# A helical minibinder against ribosomal protein bL9

The surface that the binder covered on large ribosomal subunit protein bL9, from Acidobacteriota, was assembled from strands, loops and parts of helices. It mixed small nonpolar patches with charged side chains, many of them basic. The binder was an 83-residue miniprotein that presented two helices to it.

Target sequence: MKIILIQEVDNVGRRGQIVNVSDGYARNYLIPRKLAMPASAANLKYVETQKLNWAKQEAKLKDEAEVLAKALGDVRIAVTKKVGEGDSLYGSVTTMEIADGLSHRGFSIELRKIRLEHPIKTLGEYTIPIKLHAEVTAHIKLLVQREGEAEAPAEA

Starting binder sequence: SLEREEERLQRILQRLARRMQRLTRIINRLMREARRERSGRRRDRLIERIEEALRAFFRAERLYERYYLRLQRVEEMIEAAEQ

The predicted pose of the binder on its target:
């Protein structure tokens, strides 16, 4: 049976998709729960009207993400770490440390949006992607610097 | 068939979405626990578990994106055949 999803459904698809499912699943679960509707001509027309509303909602979410990305584009955070040999950290910079740094700057960002694939293990400057939306990624600057007393700049 | 491939991809995507949802709940719980701990070994272990869960989340998300692109191509081929 061809159906139109009107909500995202696990094991079936995303809102607005036309999918084939068993008749029993459609008639006894999806349709009665208002998760889908039959792919009739009338329902296809109704979904086209709803697609415009859904597109407006997605555009609004994207615009909000773009505003936040612009605000984050100026953000530079720093973490201070103990070092071992050379520039190698005794530990690493974790996603939680980056989130805490952003929180100190007034940005509450979920950890799963901070795209640190691997913990940072060396000193330096890094660009960290923040995925705010499927189509919107902000980039922040992270400085990983040595823990220690600041000495006056050495005389040349 | 194209319709069978579409259904297979939809099932894969749905399993990956559920995995990511579970991992998000785990991460949020571990974060709350870690923030209640004073610094120490227990807090450090909770942070390690958070980072492991994030890596698993990112792996599932990358797979989701790959299968989503495949599904889009299959749906385009089905639509083209229906002309």
């Amino acid at each position: 049976m061809k159906i139109i999803l009107i909500q995202e459904v696990d094991n079936v698809g995303r809102r607005g998709q036309i999918v084939n499912v068993s008749d029993g699943y459609a008639r006894n679960y999806l349709i009665p729960r208002k998760l889908a509707m039959p792919a009739s001509a009338a329902n296809l027309k109704y979904v086209e009207t709803q697609k415009l509303n859904w597109a407006k909602q997605e555009a609004k979410l994207k615009d909000e993400a773009e505003v936040l990305a612009k605000a984050l584009g100026d953000v530079r955070i720093a973490v201070t770490k103990k070092v071992g040999e050379g520039d190698s950290l005794y530990g690493s910079v974790t996603t939680m440390e980056i989130a805490d740094g952003l929180s100190h700057r007034g940005f509450s960002i979920e950890l799963r949006k901070i795209r640190l694939e691997h913990p940072i293990k060396t000193l330096g400057e890094y660009t960290i992607p923040i995925k705010l939306h499927a189509e919107v990624t902000a980039h922040i600057k992270l400085l990983v610097q040595r823990e220690g007393e600041a000495e006056a700049p050495a005389e040349a | 068939s194209l319709e069978r491939e579409e259904e297979r991809l939809q099932r894969i995507l749905q399993r990956l979405a559920r995995r990511m949802q579970r991992l998000t709940r785990i991460i949020n719980r571990l974060m709350r626990e870690a923030r209640r701990e004073r610094s120490g070994r227990r807090r450090d272990r909770l942070i390690e578990r958070i980072e492991e869960a994030l890596r698993a989340f990112f792996r599932a998300e990358r797979l989701y994106e790959r299968y989503y692109l495949r599904l889009q191509r299959v749906e385009e081929m089905i639509e083209a055949a229906e002309q």

A script chose the swaps, and each mutant was made from and compared with the incumbent, the best design up to that point. All structures and binding effects described here were predicted by computation, and none was measured in a laboratory.

## Phe57Tyr + Tyr64Asp

Phe57Tyr + Tyr64Asp was predicted to diminish binding greatly. In the binder's second helix, Phe57 had rested against target Arg112, while Tyr64 had no consistent partner. The mutant could not be placed reliably on the target, so contacts did not reveal which swap was responsible.

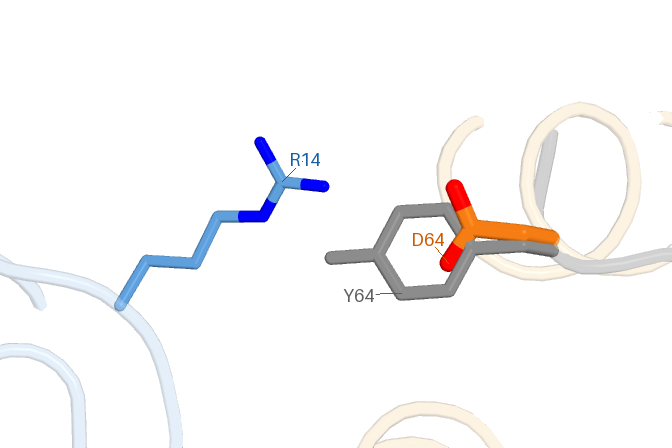
Tyr64Asp is shown with target Arg14, the old side chain in gray, the new one in orange and the target residue in blue. In every panel, a dashed line is a polar contact in that particular model; only those that persist from model to model count as bonds in the text.

## Gln10Val + Leu71Met

With Gln10Val + Leu71Met, predicted affinity decreased. Binder Gln10 had lain against target Val19, and Leu71 had made no lasting contact. Both new side chains met target Tyr25 in a shifted pose, which added contacts with target Tyr29 and Asn11 but separated binder Thr24 from target Arg112. The exchange was apparently a poor one.

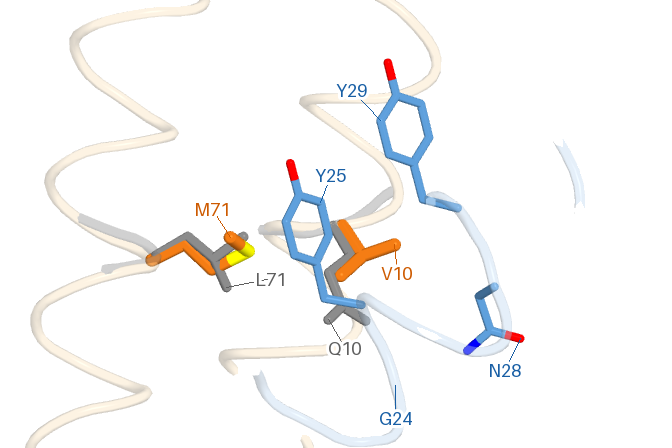
Gln10Val + Leu71Met is shown with target Gly24, Tyr25, Asn28 and Tyr29.

## Arg35Val + Glu51Leu

Arg35Val + Glu51Leu was expected to be a far weaker binder, and no dependable pose emerged. Binder Arg35 had touched target Met96 and formed a salt bridge with Asp100. Binder Glu51 had hydrogen-bonded to both the backbone and side chain of target Thr95. Neither hydrocarbon replacement could supply such polar bonds, a plausible reason for the loss.

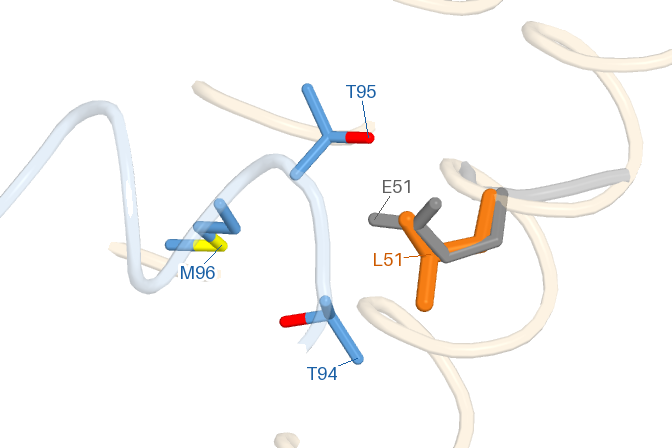
Glu51Leu appears with target Thr94, Thr95 and Met96.

## Gln21Gly + Glu65Asp

Gln21Gly + Glu65Asp was predicted to boost binding and replaced the starting design as the incumbent. Binder Gln21 had only grazed target Asp10, whereas the glycine backbone hydrogen-bonded to target Asn11. The shorter acid at position 65 moved its salt bridge from target Lys131 to Arg14, and binder Tyr64 and Tyr68 both gained contact with target Gln17. Smaller side chains may have allowed a closer approach, though neither swap was tested alone.

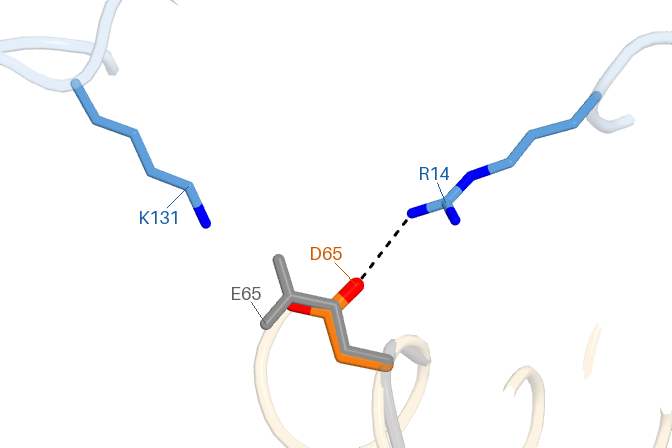
Glu65Asp is drawn with target Arg14 and Lys131.

## Gly21Arg + Phe58Tyr

For Gly21Arg + Phe58Tyr, computed binding went down. Binder Tyr58 gained a hydrogen bond to the backbone of target Ile114 and stayed against Arg115, but left Arg112. Arginine at binder position 21 gave up the bond to target Asn11. The links from binder Tyr64 to target Gln17 and from binder Asp65 to target Arg14 also disappeared, perhaps outweighing the gain.

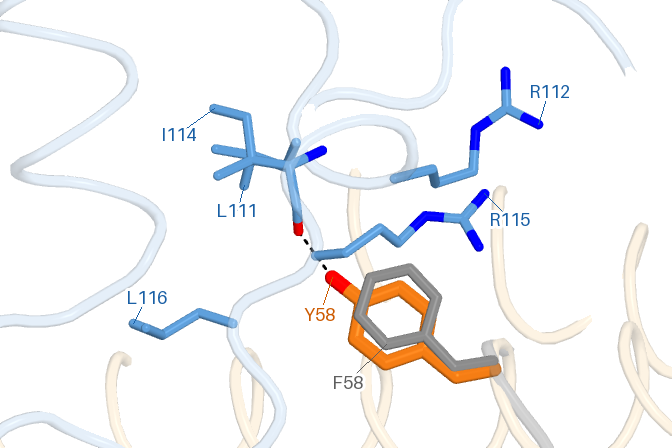
Phe58Tyr is shown with target Leu111, Arg112, Ile114, Arg115 and Leu116.

## Phe57Tyr + Tyr68Trp

The Phe57Tyr + Tyr68Trp mutant was predicted to bind better, and both swaps were kept. Binder Tyr57 still lay against target Arg112 and added a hydrogen bond to it. Binder Trp68 covered target Arg14 and Gln17 as before, with a broader ring, while binder Tyr64 gained a bond to the Arg14 backbone. The tolerance of Phe57Tyr here suggested that Tyr64Asp had caused the first mutant's loss, although the backgrounds differed.

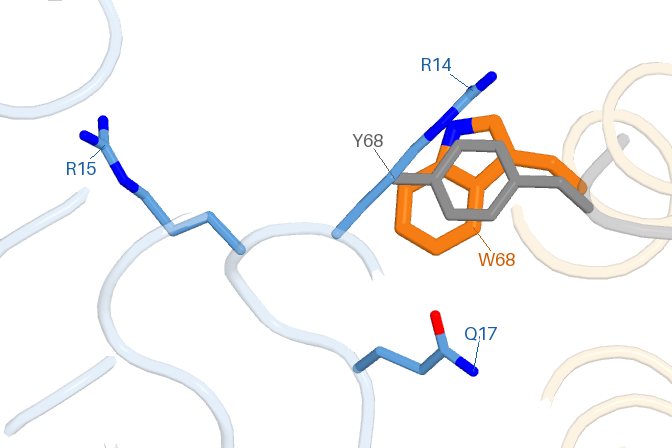
Tyr68Trp appears with target Arg14, Arg15 and Gln17.

## Glu51Phe + Glu61Asn

After Glu51Phe + Glu61Asn, predicted affinity decreased sharply, and the binder's placement became uncertain. Phenylalanine could not reproduce the hydrogen bonds from binder Glu51 to target Thr95, and neutral asparagine could not maintain the salt bridge from binder Glu61 to target Arg115. Either loss may have mattered.

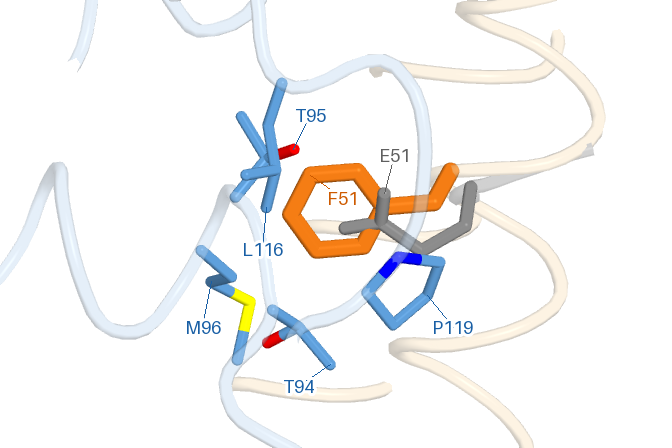
Glu51Phe is drawn with target Thr94, Thr95, Met96, Leu116 and Pro119.

## Ile47Leu + Phe58Trp

Ile47Leu + Phe58Trp left computed binding essentially unchanged, so the incumbent stayed. Binder Leu47 retained target Thr94 and reached Met96, which binder Ala34 released. Binder Trp58 spread across target residues 114 to 117 and hydrogen-bonded to the Arg112 backbone, and salt bridges formed elsewhere with target Glu117 and Lys131. The contacts did not explain why these additions brought no benefit.

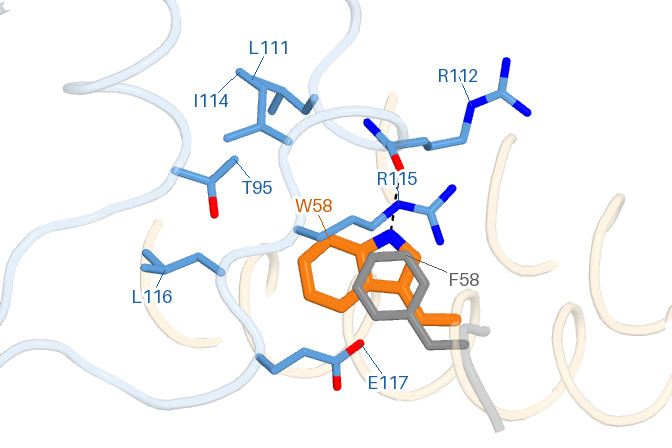
Phe58Trp is shown with target Thr95, Leu111, Arg112 and Ile114 through Glu117.

## Glu51Tyr + Leu54Tyr

Glu51Tyr + Leu54Tyr was predicted to bind far worse and yielded no trustworthy pose. Binder Leu54 had nestled among target Thr95, Leu111 and Arg112, about one helical turn from the binder acid that bonded to Thr95. Two large rings probably crowded this site while also removing that carboxylate.

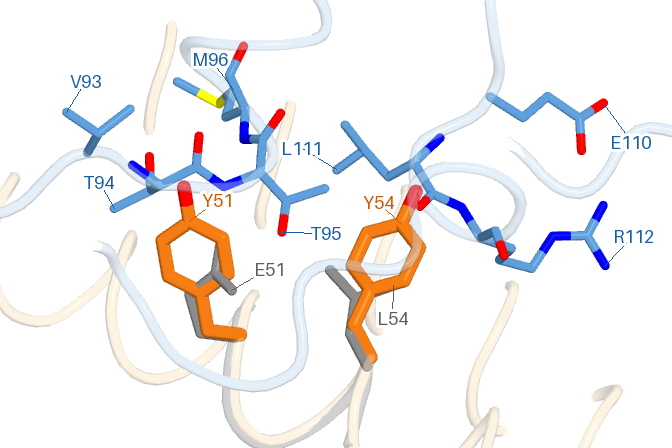
Glu51Tyr + Leu54Tyr appears with target Val93 through Met96 and Glu110 through Arg112.

## Gln14Leu + Trp68Asp

Gln14Leu + Trp68Asp was expected to be a weaker binder. Binder Gln14 had lain along target Val19 and Asn20, hydrogen-bonding to the latter's backbone, but leucine touched target Val12 instead. Binder Asp68 bonded to target Gln17 without replacing the ring's coverage of Arg14 and Gln17, and binder Tyr64 lost its bond to the target backbone. Amide and ring each seemed to suit its original site.

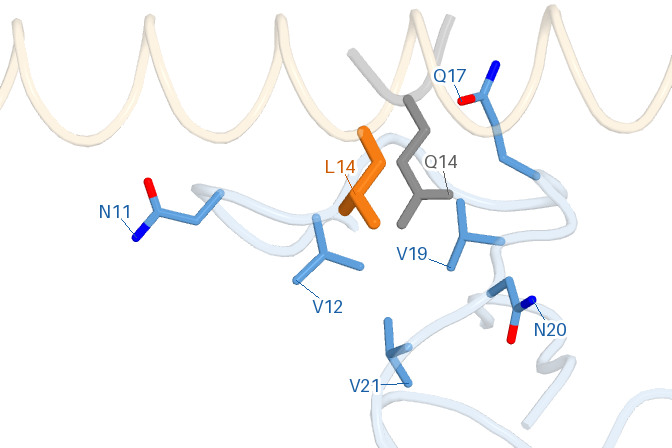
Gln14Leu is drawn with target Asn11, Val12, Gln17, Val19, Asn20 and Val21.

## Arg18Leu + Phe58Asp

With Arg18Leu + Phe58Asp, computed binding went down. Binder Arg18 had hydrogen-bonded to the backbone of target Asn20, whereas leucine merely brushed target Asn11. Binder Asp58 paired with target Arg115 but lost the ring's contact with Arg112. This salt bridge and new ones to target Glu117 and Lys131 apparently did not compensate.

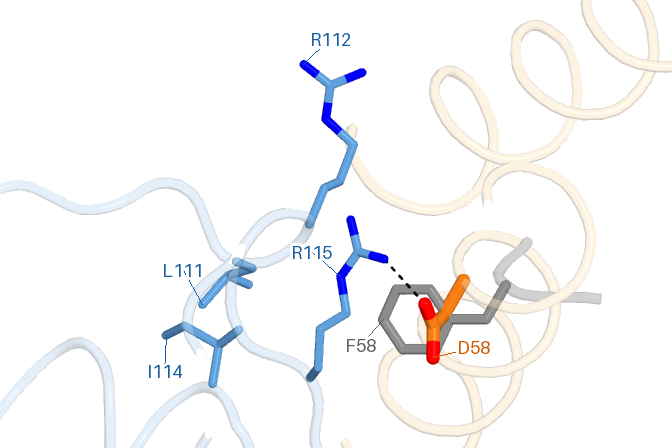
Phe58Asp is shown with target Leu111, Arg112, Ile114 and Arg115.

## Gln10Tyr + Arg55Asn

Gln10Tyr + Arg55Asn was predicted to diminish binding severely. Both original residues had made only glancing contacts, and binder Asn55 found no regular partner. Binder Tyr10 settled against target Val12, Val19, Asn20 and Val21 in a shifted pose, while binder Gln14 and Ala17 lost their hold on that patch. The ring may have displaced them.

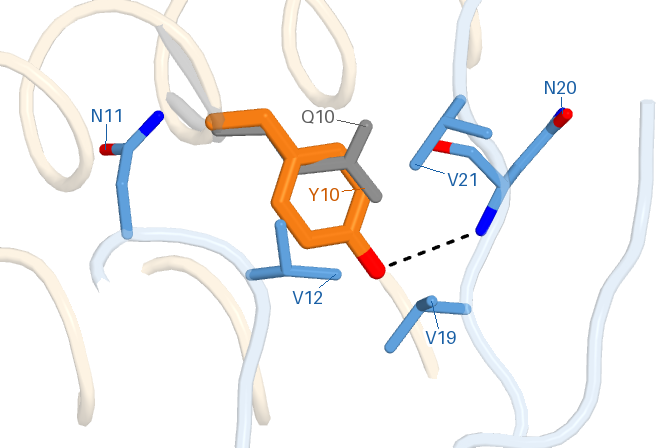
Gln10Tyr appears with target Asn11, Val12, Val19, Asn20 and Val21.

## Gly21Gln + Met31Val

For Gly21Gln + Met31Val, predicted affinity decreased. The shorter valine scarcely reached target Leu111, on which binder Met31 had rested. Binder Gly21 by now only skimmed target Asn11, and glutamine did little more. Yet binder Tyr64 and Asp65 lost their polar links to target Arg14 and Gln17, much as in the Gly21Arg mutant, suggesting that bulk at position 21 disturbed the second helix's fit.

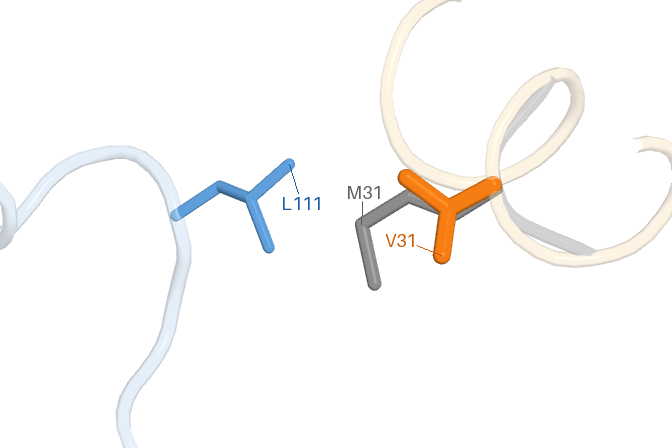
Met31Val is drawn with target Leu111.

## Gln14Ser + Tyr64Lys

Gln14Ser + Tyr64Lys was predicted to bind worse. Binder Gln14 had held target Val19 and Asn20, and binder Tyr64 had held target Arg14 and Gln17, but neither replacement kept a partner. The pose moved, and binder Ala17, Asp65 and Trp68 also lost contacts. Serine was probably too short, and lysine poorly suited to a neighboring arginine.

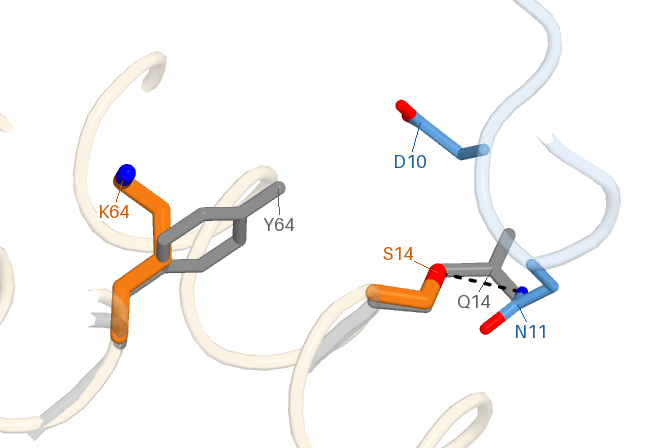
Gln14Ser + Tyr64Lys is shown with target Asp10 and Asn11.

## Ile27Ser + Asp65Leu

Ile27Ser + Asp65Leu sent computed binding steeply down. Binder position 27 was in marginal contact with target Leu111 both before and after, whereas Leu65 forfeited the salt bridge to target Arg14. The binder shifted toward target Tyr25 and Asn11, losing contacts at Val19 and Arg112. The missing charge seemed the likelier cause, although serine might also have destabilized the first helix.

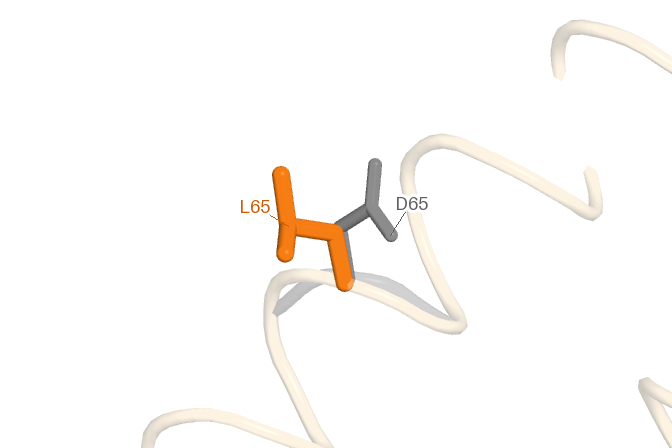
Asp65Leu is shown with no target residue near enough to be drawn.

## Met20Ser + Gly21Lys

The Met20Ser + Gly21Lys mutant was expected to be a much weaker binder, and its position on the target was unresolved. The old contacts explained little, since binder Met20 had no steady partner and Gly21 hardly met target Asn11. The result was nevertheless consistent with limited room at position 21.

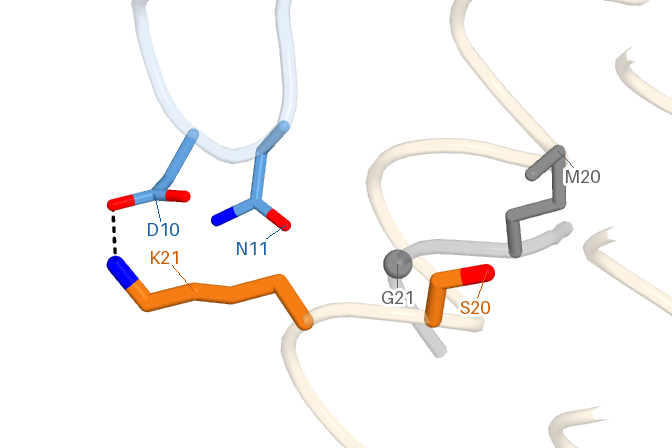
Met20Ser + Gly21Lys appears with target Asp10 and Asn11.

## Glu51Asp + Arg62Asp

With Glu51Asp + Arg62Asp, predicted affinity increased, and the mutant became the incumbent. Unlike the earlier replacements, binder Asp51 preserved the carboxylate and its hydrogen bonds to target Thr95. Binder Arg62 had lacked a stable partner, but Asp62 formed a salt bridge with target Arg115, despite the nearby like charge of target Glu117. Binder Arg55 gained contact with target Glu117 and Pro119, and binder Phe58 with target Ile114. Together these gains apparently outweighed the loss of binder Ala34's contact with target Met96 and binder Tyr57's hydrogen bond.

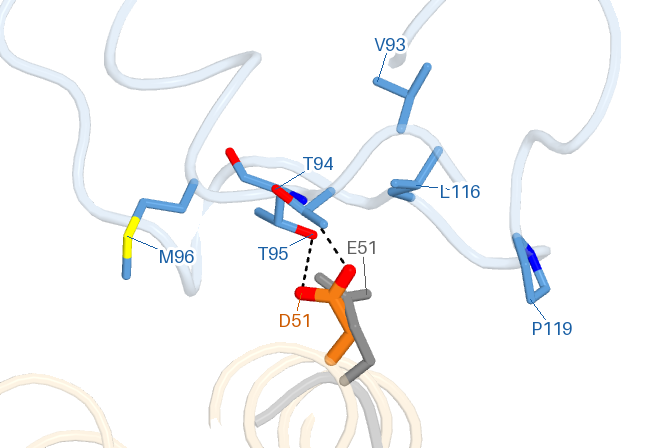
Glu51Asp is drawn with target Val93 through Met96, Leu116 and Pro119.

## Leu54Lys + Phe58Val

Leu54Lys + Phe58Val was predicted to bind far worse, with no reliable pose. Binder Leu54 and Phe58 had together covered target Thr95, Leu111, Arg112, Ile114 and Arg115. Lysine brought positive charge to an already basic patch, and valine offered less surface than the ring, so both may have contributed.

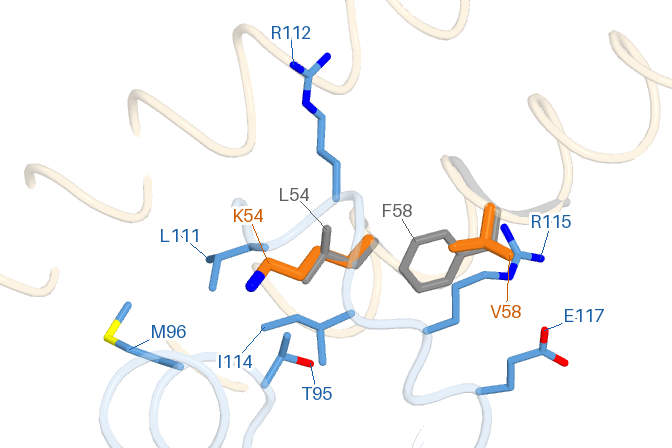
Leu54Lys + Phe58Val is shown with target residues including Thr95, Leu111, Arg112, Ile114 and Arg115.

## Gln10Tyr + Arg25Pro

Gln10Tyr + Arg25Pro was predicted to diminish binding. In this incumbent, binder Gln10 hydrogen-bonded to the backbone of target Ile18, and tyrosine kept the contact without the bond. Binder Pro25 gave up a faint contact with target Asn11 and, lacking a backbone amide hydrogen, may have strained the first helix. Binder Tyr57 regained its bond to target Arg112, but the incumbent stood.

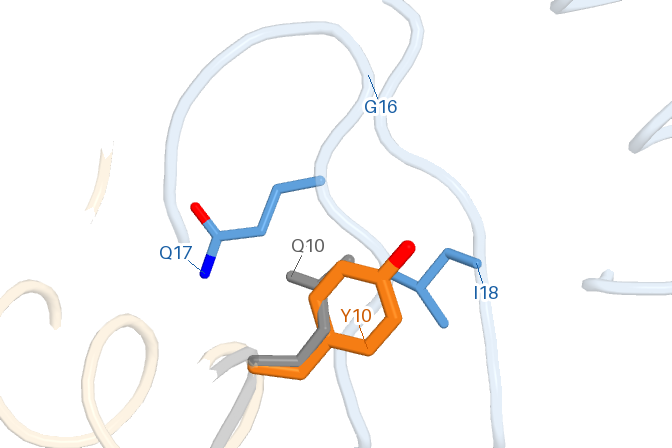
Gln10Tyr appears with target Gly16, Gln17 and Ile18.

## What bL9 asked of a binder

The best design was the Glu51Asp + Arg62Asp mutant, which also carried Gln21Gly + Glu65Asp and Phe57Tyr + Tyr68Trp. It was predicted to bind far better than the start, through a confidently modelled interface.

Final binder sequence: SLEREEERLQRILQRLARRMGRLTRIINRLMREARRERSGRRRDRLIERIDEALRAYFRAEDLYDRYWLRLQRVEEMIEAAEQ

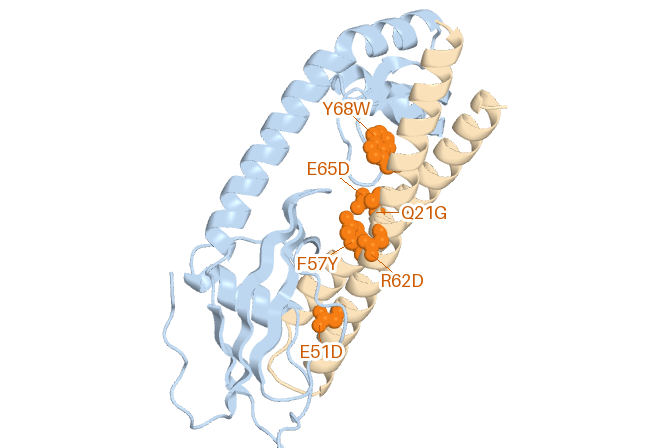
The whole final complex is shown with the target in pale blue, the binder in pale orange and the side chains that differ from the start as orange spheres.

The predictions favored a second helix that combined acids with nonpolar and aromatic side chains. A carboxylate at binder position 51 bonded to target Thr95, and every mutant lacking it fared far worse. Binder Glu61 and Asp62 paired with target Arg115, and binder Asp65 with target Arg14 and Lys131. Binder Leu54, Tyr57 and Phe58 covered the patch around target Arg112, with tryptophan apparently tolerated at 58, while the rings of binder Tyr64 and Trp68 lay against target Arg14.

On the first helix, the predictions favored glutamines at 10 and 14 to bond with the target's strand backbone, glycine at 21, and methionine at 31 to reach target Leu111. They disfavored long side chains at 21, tyrosine or lysine at 54, and removal of the acid at 65 or the rings at 58, 64 and 68. New contacts that shifted the pose never paid off. Because the swaps came in pairs, each preference for a single position remained an inference.